Q: A histidine at the end of a helix, able both to hydrogen-bond and to offer a flat ring to its neighbours, stands out in this site. The target is SH3 domain-binding glutamic acid-rich-like protein 3 isoform X2 from Bufo, possibly just one domain of it, and the binder is a nanobody.

Target sequence: MAGNLTFYMTSVTSSRETKSQQNEIKRILDSHGITYDSVDISIDKCLLDKMREKAGNPSAVPPQLFRGEKCIGF

Starting nanobody: QVQLQESGGGLVQAGGSLRLSCAVSGSISSFLALDWYRQAPGKQRELVASLFDGVETNYADSVKGRFTITRDNAKNTVYLQMNSLKPEDTAVYYCHALRLIGAGSLRPERYWGQGTQVTVSS

Here is the predicted structure of the unmutated complex.
Amino acid sequence: MAGNLTFYMTSVTSSRETKSQQNEIKRILDSHGITYDSVDISIDKCLLDKMREKAGNPSAVPPQLFRGEKCIGF
Amino acid sequence: QVQLQESGGGLVQAGGSLRLSCAVSGSISSFLALDWYRQAPGKQRELVASLFDGVETNYADSVKGRFTITRDNAKNTVYLQMNSLKPEDTAVYYCHALRLIGAGSLRPERYWGQGTQVTVSS
């Protein structure tokens, strides 16, 4: 059974590029009828650290998409 | 550069079946979504079938139970099996592939085939 999708994002950003990328990925998921959980890393630094650990990349930034522990689109 | 090539379209009588194929240059498993769209004359292009992350399928209501999307990773090919065809299914069918790319921040990349005509006569 496939695991749930988790979409890591930030609601607090001054980057138009980040906001645009997050919106586009959300639109892709919604248009394909995909159920997913959103995780807003701006609410707790531990969430950012967790996202980076899952990505295997200490420089990773939102948006990121995972199914369970598997990074999507990589 | 990724290329998509559709085949298998043609003329068929109502109630018949067709199987469309989409050959993908490169590894098909690298794509987040593999989709079939269609566009009938005078209408907007619509999503018909989707295979998302290799595990989740979605279909337009108008084709549920009649169309099936599958893939063959070894052949880098996506299929659309179309059964119980109706005149309303007449359209150009397009293969579409989507992947997310980026070092540190994801960016979508989309690829389209040239399309293959499906014509269903009554």
């Amino acid at each position: 059974m496939a695991g749930n999708l988790t979409f890591y994002m930030t609601s607090v950003t001054s980057s138009r590029e980040t906001k645009s990328q997050q919106n586009e990925i959300k639109r892709i998921l919604d248009s394909h009828g995909i159920t997913y959980d959103s995780v807003d890393i701006s609410i707790d630094k531990c969430l950012l650290d967790k996202m980076r650990e899952k990505a295997g990349n200490p420089s990773a930034v939102p948006p990121q998409l995972f199914r369970g522990e598997k990074c999507i689109g990589f | 550069q990724v290329q998509l090539q559709e085949s298998g379209g043609g003329l068929v009588q109502a109630g018949g079946s067709l199987r469309l194929s989409c050959a993908v240059s490169g590894s098909i498993s690298s794509f987040l979504a593999l989709d079939w769209y269609r566009q009938a004359p005078g209408k907007q292009r619509e999503l018909v079938a989707s295979l998302f992350d290799g595990v989740e399928t979605n279909y337009a209501d108008s084709v549920k139970g009649r169309f099936t999307i599958t893939r063959d990773n070894a052949k880098n090919t996506v299929y659309l099996q179309m059964n119980s065809l109706k005149p309303e299914d007449t359209a150009v069918y397009y293969c579409h592939a989507l992947r997310l790319i980026g070092a540190g921040s994801l960016r979508p990349e989309r690829y389209w085939g040239q399309g293959t005509q499906v014509t269903v006569s009554s």

How do they meet?

A: All structures and binding effects here come from computer prediction, not from laboratory measurement. Numbering runs sequentially along each chain, without an antibody scheme.

That histidine is target His32, surrounded by the binder's Ala33 and Asp35 from CDR1 and Phe52 and Asn58 from CDR2. CDR2 also reaches target Arg67. CDR3 spans the target helix bearing Glu24 and Ile28 and the stretch from target Val61 to Gln64. Each step edits the template, meaning the best binder so far.

Q: How do E56L and P108N change affinity for the target?

A: They are predicted to leave it about unchanged. Binder Leu56, in CDR2, trades glutamate's salt bridge to target Arg67 for broader packing that includes target Ala2 and Leu5. In CDR3, Asn108 only grazes target Glu24 and Ile28, where proline rests. Gains and losses may cancel, and the template stays.

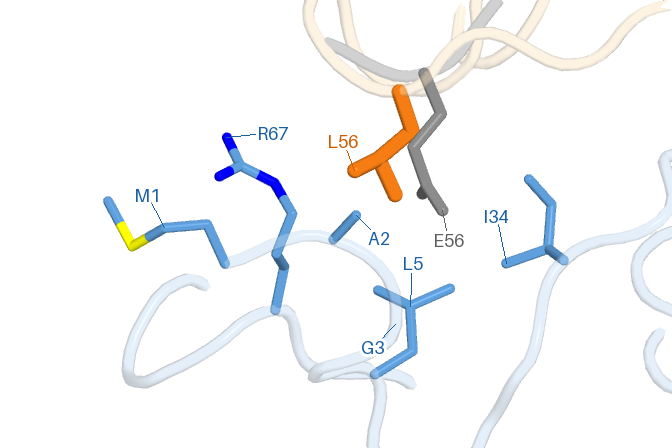
E56L is shown near target Ala2, Leu5, Ile34 and Arg67, with the old side chain gray, the new one orange and target residues blue. Throughout, dashed lines are the polar contacts of just the one model drawn; the description keeps to bonds found in a majority of the models.

Q: What's the binding outcome of E56N with L98I?

A: A predicted improvement. Binder Asn56 still meets target Ile34 and replaces the salt bridge to target Arg67 with a hydrogen bond. In CDR3, Ile98 lies against target Ile28 as leucine does. Its different branching may suit the helix, but either edit could be responsible. Both enter the template.

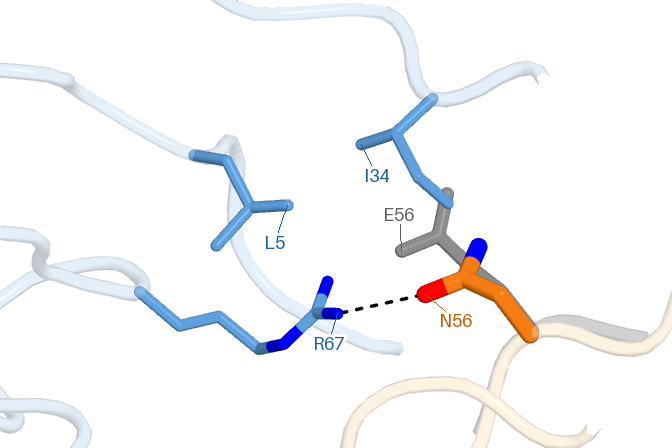
E56N is shown with target Leu5, Ile34 and Arg67.

Q: Say what F52Y and S105Q do to the interaction.

A: Nothing notable; it is expected to hold. Binder Tyr52 keeps target Ile34 but loses phenylalanine's contacts with target Leu5, Leu29 and His32. In CDR3, Gln105, longer than serine, adds hydrogen bonds to target Thr18 and the Pro62 backbone, perhaps compensating. Neither edit is kept.

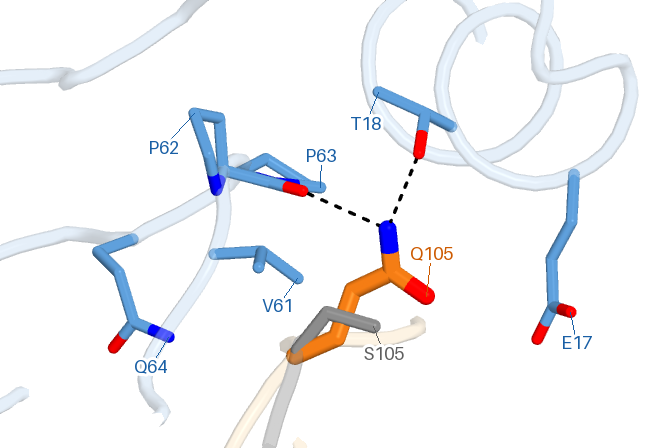
S105Q is shown with target Thr18, Val61, Pro62 and Pro63.

Q: Is the D53G, L106M variant predicted to be the better binder?

A: No, predicted comparable. Binder Gly53, in CDR2, gives up the salt bridge to target Arg67. In CDR3, Met106 keeps the backbone hydrogen bond to target Pro63, and its flexible chain extends to target Leu65 and Cys71. That packing may offset the lost charge pair. The template stands.

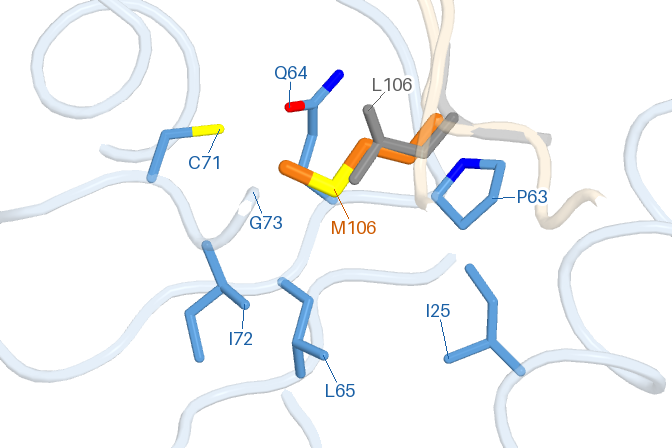
L106M is shown with target Pro63, Gln64, Leu65 and Cys71.

Q: How do S50E and L100V change affinity?

A: They are predicted to lower it. Binder Glu50, in CDR2, presses against target His32, which serine only brushes. In CDR3, the shorter Val100 meets target Gly73 but loses leucine's hold on target Ile25 and Leu65. Crowding at the histidine or lost hydrophobic packing could be the cost. Both edits are dropped.

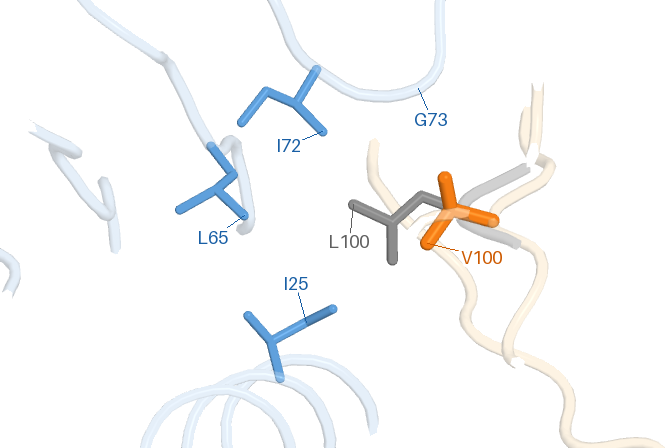
L100V is shown with target Ile25, Leu65, Ile72 and Gly73.

Q: What's the binding outcome of D53E with G104R?

A: A computed improvement. Binder Glu53 preserves the salt bridge to target Arg67, though it leaves target Ile72. Binder Arg104 retains glycine's backbone hydrogen bonds to target Val61 and Gln64 and adds a side chain against that valine, which may steady CDR3. Both edits are carried forward.

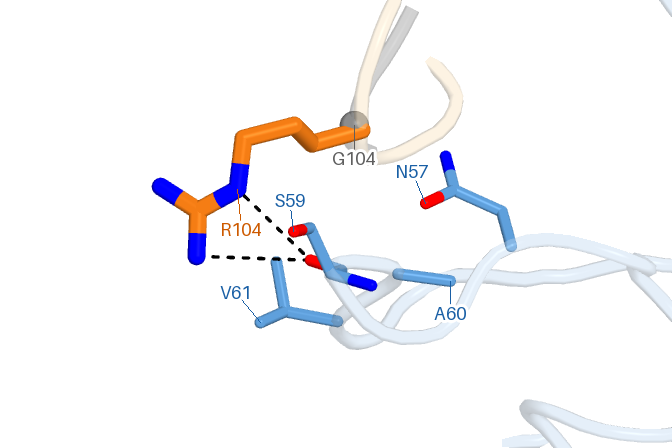
G104R is shown with target Asn57, Ser59, Ala60 and Val61.

Q: Say what V55Y and S105G do to the interaction.

A: They are expected to tighten it. In CDR2, Tyr55 reaches target Ala2, whereas valine has no lasting contact in the template. Binder Gly105 gives up serine's packing against target Val61 and just skims the stretch through Gln64. Glycine's flexibility might help its neighbours settle, but the contacts alone do not clearly explain the gain. Both edits join the template.

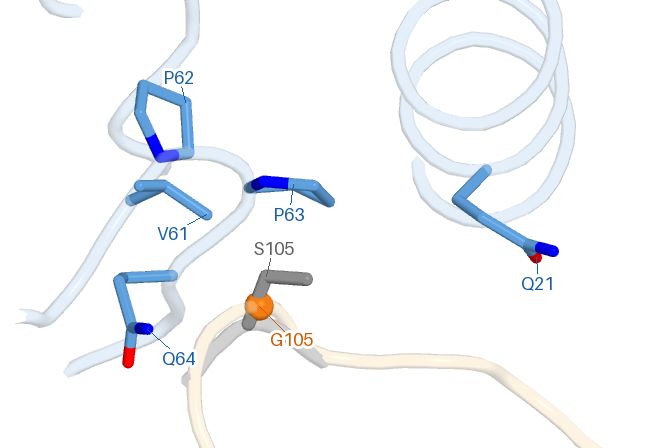
S105G is shown with target Val61, Pro62, Pro63 and Gln64.

Q: Is the R104G, G105T variant predicted to be the better binder?

A: No, predicted worse. Binder Gly104 keeps its backbone bonds but loses arginine's packing against target Val61 and its hydrogen bond to the target Ser59 backbone. Binder Thr105 rests on target Val61 and Pro63, which apparently does not make up the difference. The template is unchanged.

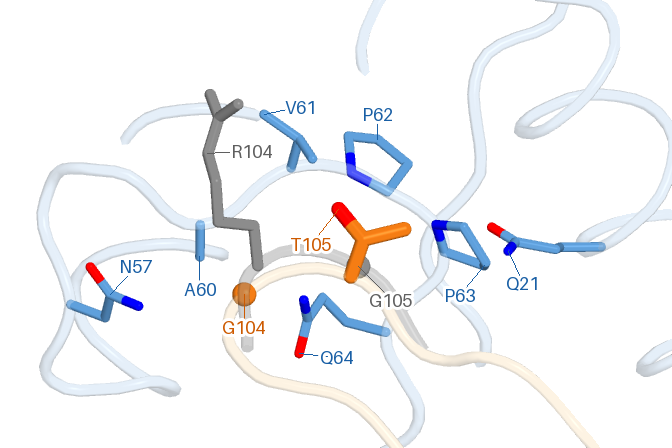
R104G and G105T are shown with target Val61, Pro62, Pro63 and Gln64.

Q: How do N56Y and P108K change affinity?

A: Predicted affinity falls sharply. The variant cannot be placed reliably on the target, so its contacts are unknown. In the template, binder Asn56 only brushes target Ile34, while binder Pro108 nestles among target Gln21, Glu24, Ile25 and Ile28. A long, charged lysine may fit poorly there and relax the loop, though the bulky tyrosine could also contribute. Neither is kept.

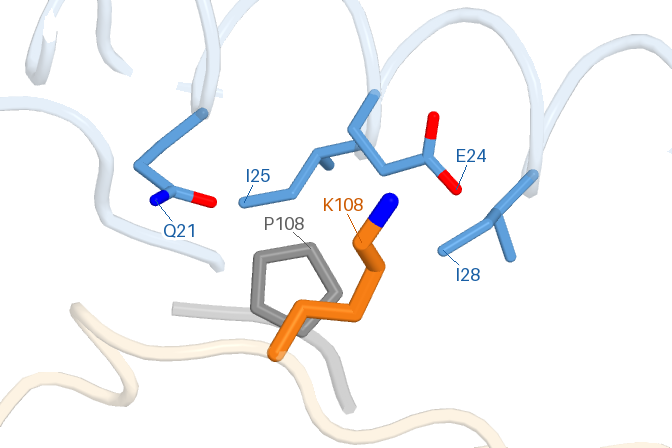
P108K is shown laid onto the template's pose, beside target Gln21, Glu24, Ile25 and Ile28.

Q: What's the binding outcome of A103V with L106I?

A: No meaningful shift is predicted. In CDR3, Val103 loses alanine's backbone hydrogen bond to target Asn57. Binder Ile106 keeps leucine's contacts with target Pro63, Gln64 and Leu65 and adds target Ile25. As with methionine, this position seems to accept another hydrophobic side chain of similar size. The template stays.

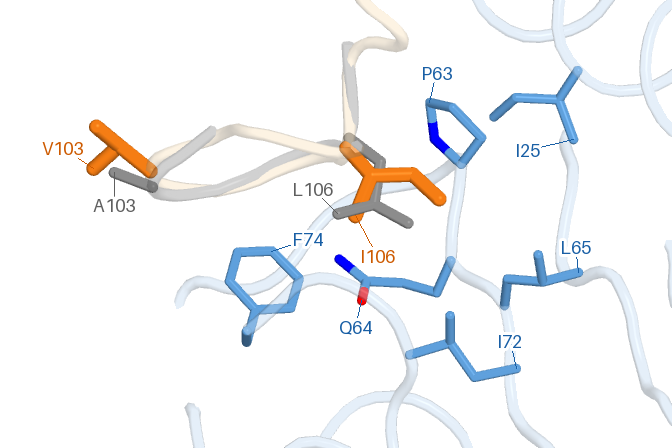
L106I and A103V are shown with target Ile25, Pro63, Gln64 and Leu65.

Q: Say what Y55V and G105T do to the interaction.

A: They loosen the modelled interaction. Binder Val55 touches target Met1 in place of Ala2. Binder Thr105 gains hydrogen bonds to the backbone of target Val61 and Pro62, so extra bonds are no guarantee. Threonine here has now accompanied two setbacks, suggesting that its branching may hinder the loop, but each also removes a larger side chain elsewhere. The edits are discarded.

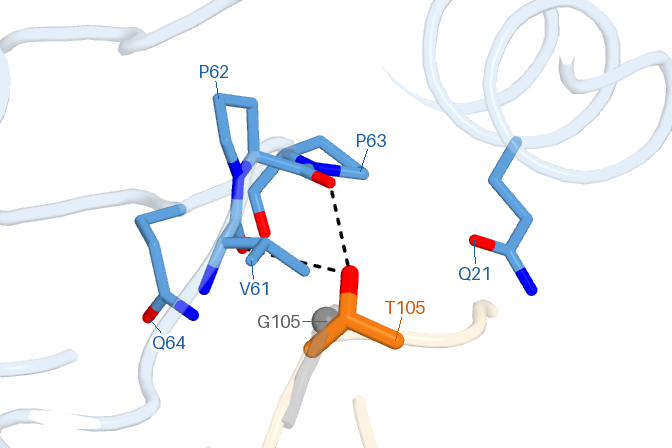
G105T is shown with target Val61, Pro62, Pro63 and Gln64.

Q: Is the A33S, F52L variant predicted to be the better binder?

A: No, predicted much worse. Binder Ser33 hardly meets target His32, against which alanine sits, and binder Leu52 no longer reaches target Leu29. Binder Asp35 also loses its hydrogen bond and packing with the histidine, although binder Ser50 picks up a bond to it. The small methyl group and broad aromatic ring probably help shape a snug pocket for that residue. The template keeps both originals.

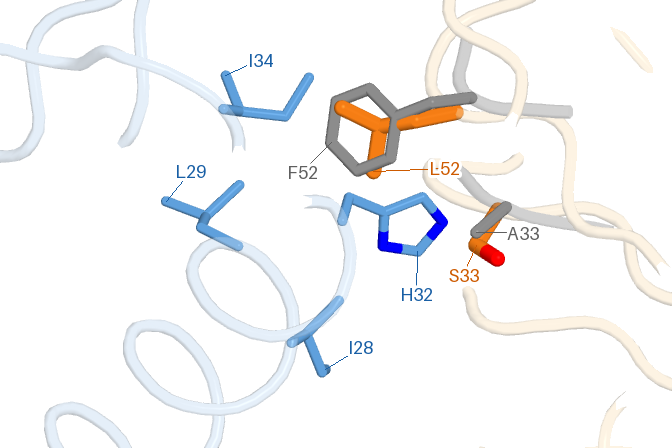
F52L and A33S are shown with target Ile28, Leu29, His32 and Ile34.

Q: How do G105P and R110Y change affinity?

A: They are expected to lower it greatly. In CDR3, Tyr110 hydrogen-bonds to target Glu24 and Arg27 but cannot keep arginine's salt bridge to the glutamate. Binder Pro105 lies against target Gln21, and neighbouring binder Arg104 loses its bonds to target Ser59 and Val61. Proline's rigidity may pull the loop out of register, and the lost charge may matter too. Neither edit survives.

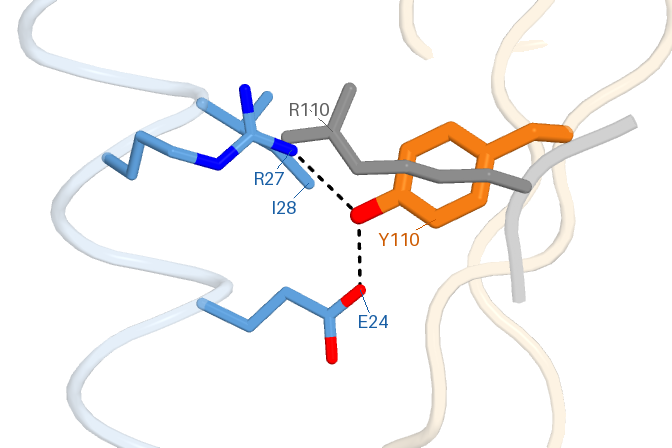
R110Y is shown with target Glu24, Arg27 and Ile28.

Q: What's the binding outcome of L32D with R104F?

A: A large predicted reduction. In CDR1, binder Asp32 loses leucine's faint contact with target Ile28. Binder Phe104 holds none of arginine's contacts with target Ser59, Val61 and Gln64. The nanobody shifts, parting binder Phe52 from target His32 and breaking the backbone bond between binder Leu106 and target Pro63. Either a new charge near a hydrophobic surface or a stiff ring in place of arginine might cause this. The template stands.

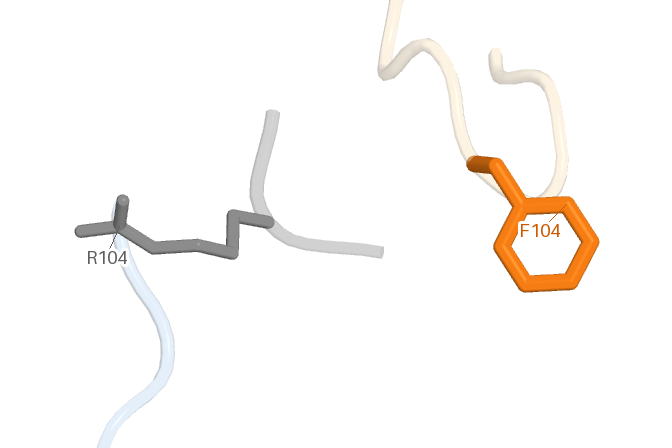
R104F is shown with the old binder laid onto the new pose and no target residue near enough to draw.

Q: Say what R104S and R107Y do to the interaction.

A: They are predicted to loosen it. Binder Ser104 retains the hydrogen bonds to target Ser59, Val61 and Gln64 but not the packing against the valine. In CDR3, Tyr107 sits more firmly on target Gln21 than arginine does, while binder Leu106 leaves target Leu65. This suggests that the length of binder Arg104 matters, though the tyrosine may share the blame. Both edits are dropped.

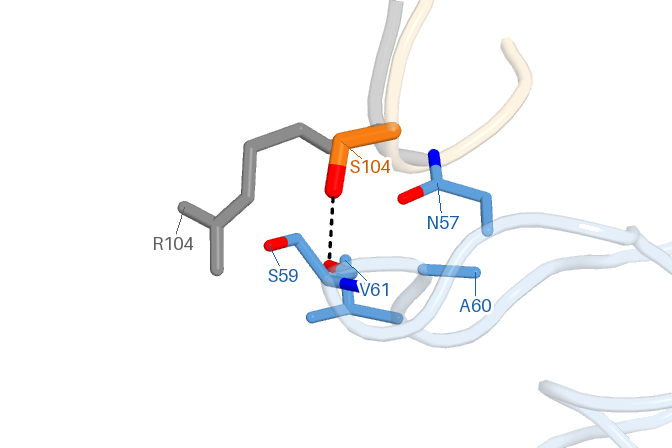
R104S is shown with target Asn57, Ser59, Ala60 and Val61.

Q: Is the S50P, L100K variant predicted to be the better binder?

A: No, predicted far worse. Binder Pro50 comes up against target His32, and binder Lys100 abandons leucine's place on target Leu65, merely grazing target Ile72. Binder Ala103 and Arg104 lose hydrogen bonds to target Asn57, Ser59 and Val61. Proline may distort the base of CDR2, and lysine's charge may be unwelcome on this hydrophobic patch. The template is unchanged.

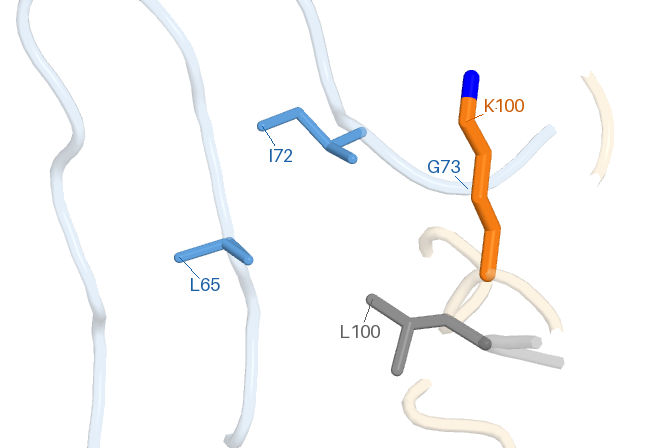
L100K is shown with target Leu65, Ile72 and Gly73.

Q: How do Y55L and P108R change affinity?

A: Computed affinity drops steeply. No trustworthy arrangement of the complex emerges, so new contacts cannot be described. The edits remove binder Tyr55 from target Ala2 and binder Pro108 from the target helix. The resemblance to the P108K step suggests that a long positive side chain fits badly there, whereas the smaller asparagine seems tolerated. Neither edit is kept.

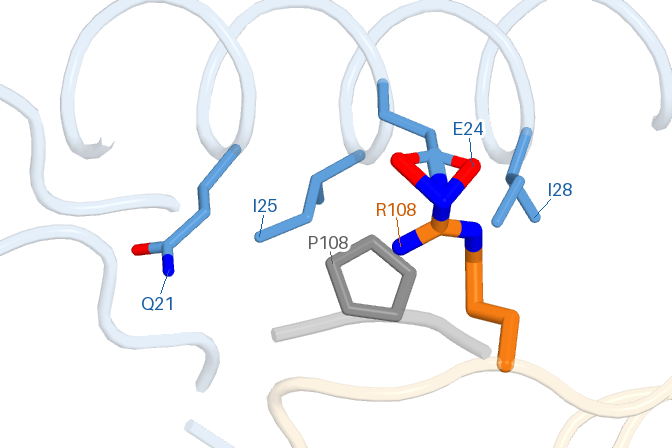
P108R is shown laid onto the template's pose, beside target Gln21, Glu24, Ile25 and Ile28.

Q: What's the binding outcome of R99Q with L100N?

A: A predicted improvement. Binder position 99, in CDR3, makes no lasting target contact with either side chain. Binder Asn100 leaves target Leu65, hydrogen-bonds to the backbone of target Gly73 and rests on Gly73 and Phe74. Binder Leu106 gains target Ile25 and Phe74, while binder Ala103 loses its bond to target Asn57. A short, neutral amide may suit that stretch of backbone, though an indirect effect of R99Q is possible. Both edits enter the template.

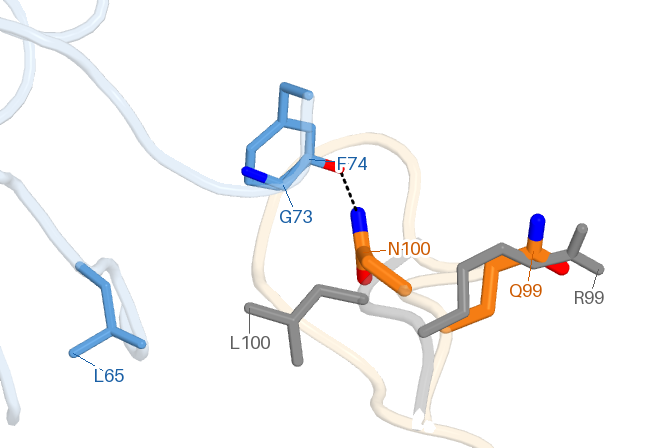
L100N and R99Q are shown with target Leu65, Gly73 and Phe74.

Q: Which design comes out best overall?

A: The one carrying D53E, V55Y, E56N, L98I, R99Q, L100N, G104R and S105G. It is predicted to bind far better than the starting nanobody, and its interface is modelled with confidence.

Final nanobody: QVQLQESGGGLVQAGGSLRLSCAVSGSISSFLALDWYRQAPGKQRELVASLFEGYNTNYADSVKGRFTITRDNAKNTVYLQMNSLKPEDTAVYYCHAIQNIGARGLRPERYWGQGTQVTVSS

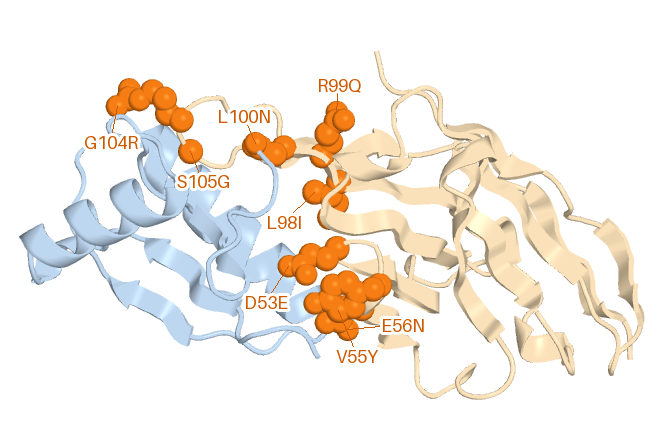
The whole final complex is shown with the target pale blue, the binder pale orange and the side chains that differ from the start as orange spheres.

Q: What does this target want from a binder?

A: The predictions favor a close fit around target His32, with a small binder Ala33, a hydrogen-bonding Asp35 and an aromatic Phe52 that also covers target Leu29 and Ile34. In the final model, target Arg67 pairs with the binder's acidic Glu53 and hydrogen-bonds to its Tyr55. Along the target helix, the favored binder has a hydrophobic Ile98, a compact Pro108 and a positive Arg110 facing target Glu24.

They also favor CDR3 bonding backbone to backbone with target Val61 and Pro63, supported by the binder's long Arg104, flexible Gly105 and a medium hydrophobic side chain at 106. Binder Asn100 offers a neutral amide to target Gly73.

Because the edits come in pairs, individual roles remain inferences. The predictions argue most consistently against replacing binder Arg104 or putting a long positive side chain at binder position 108. They also discourage threonine or proline at 105, glutamate or proline at 50, and changes that loosen the pocket around target His32.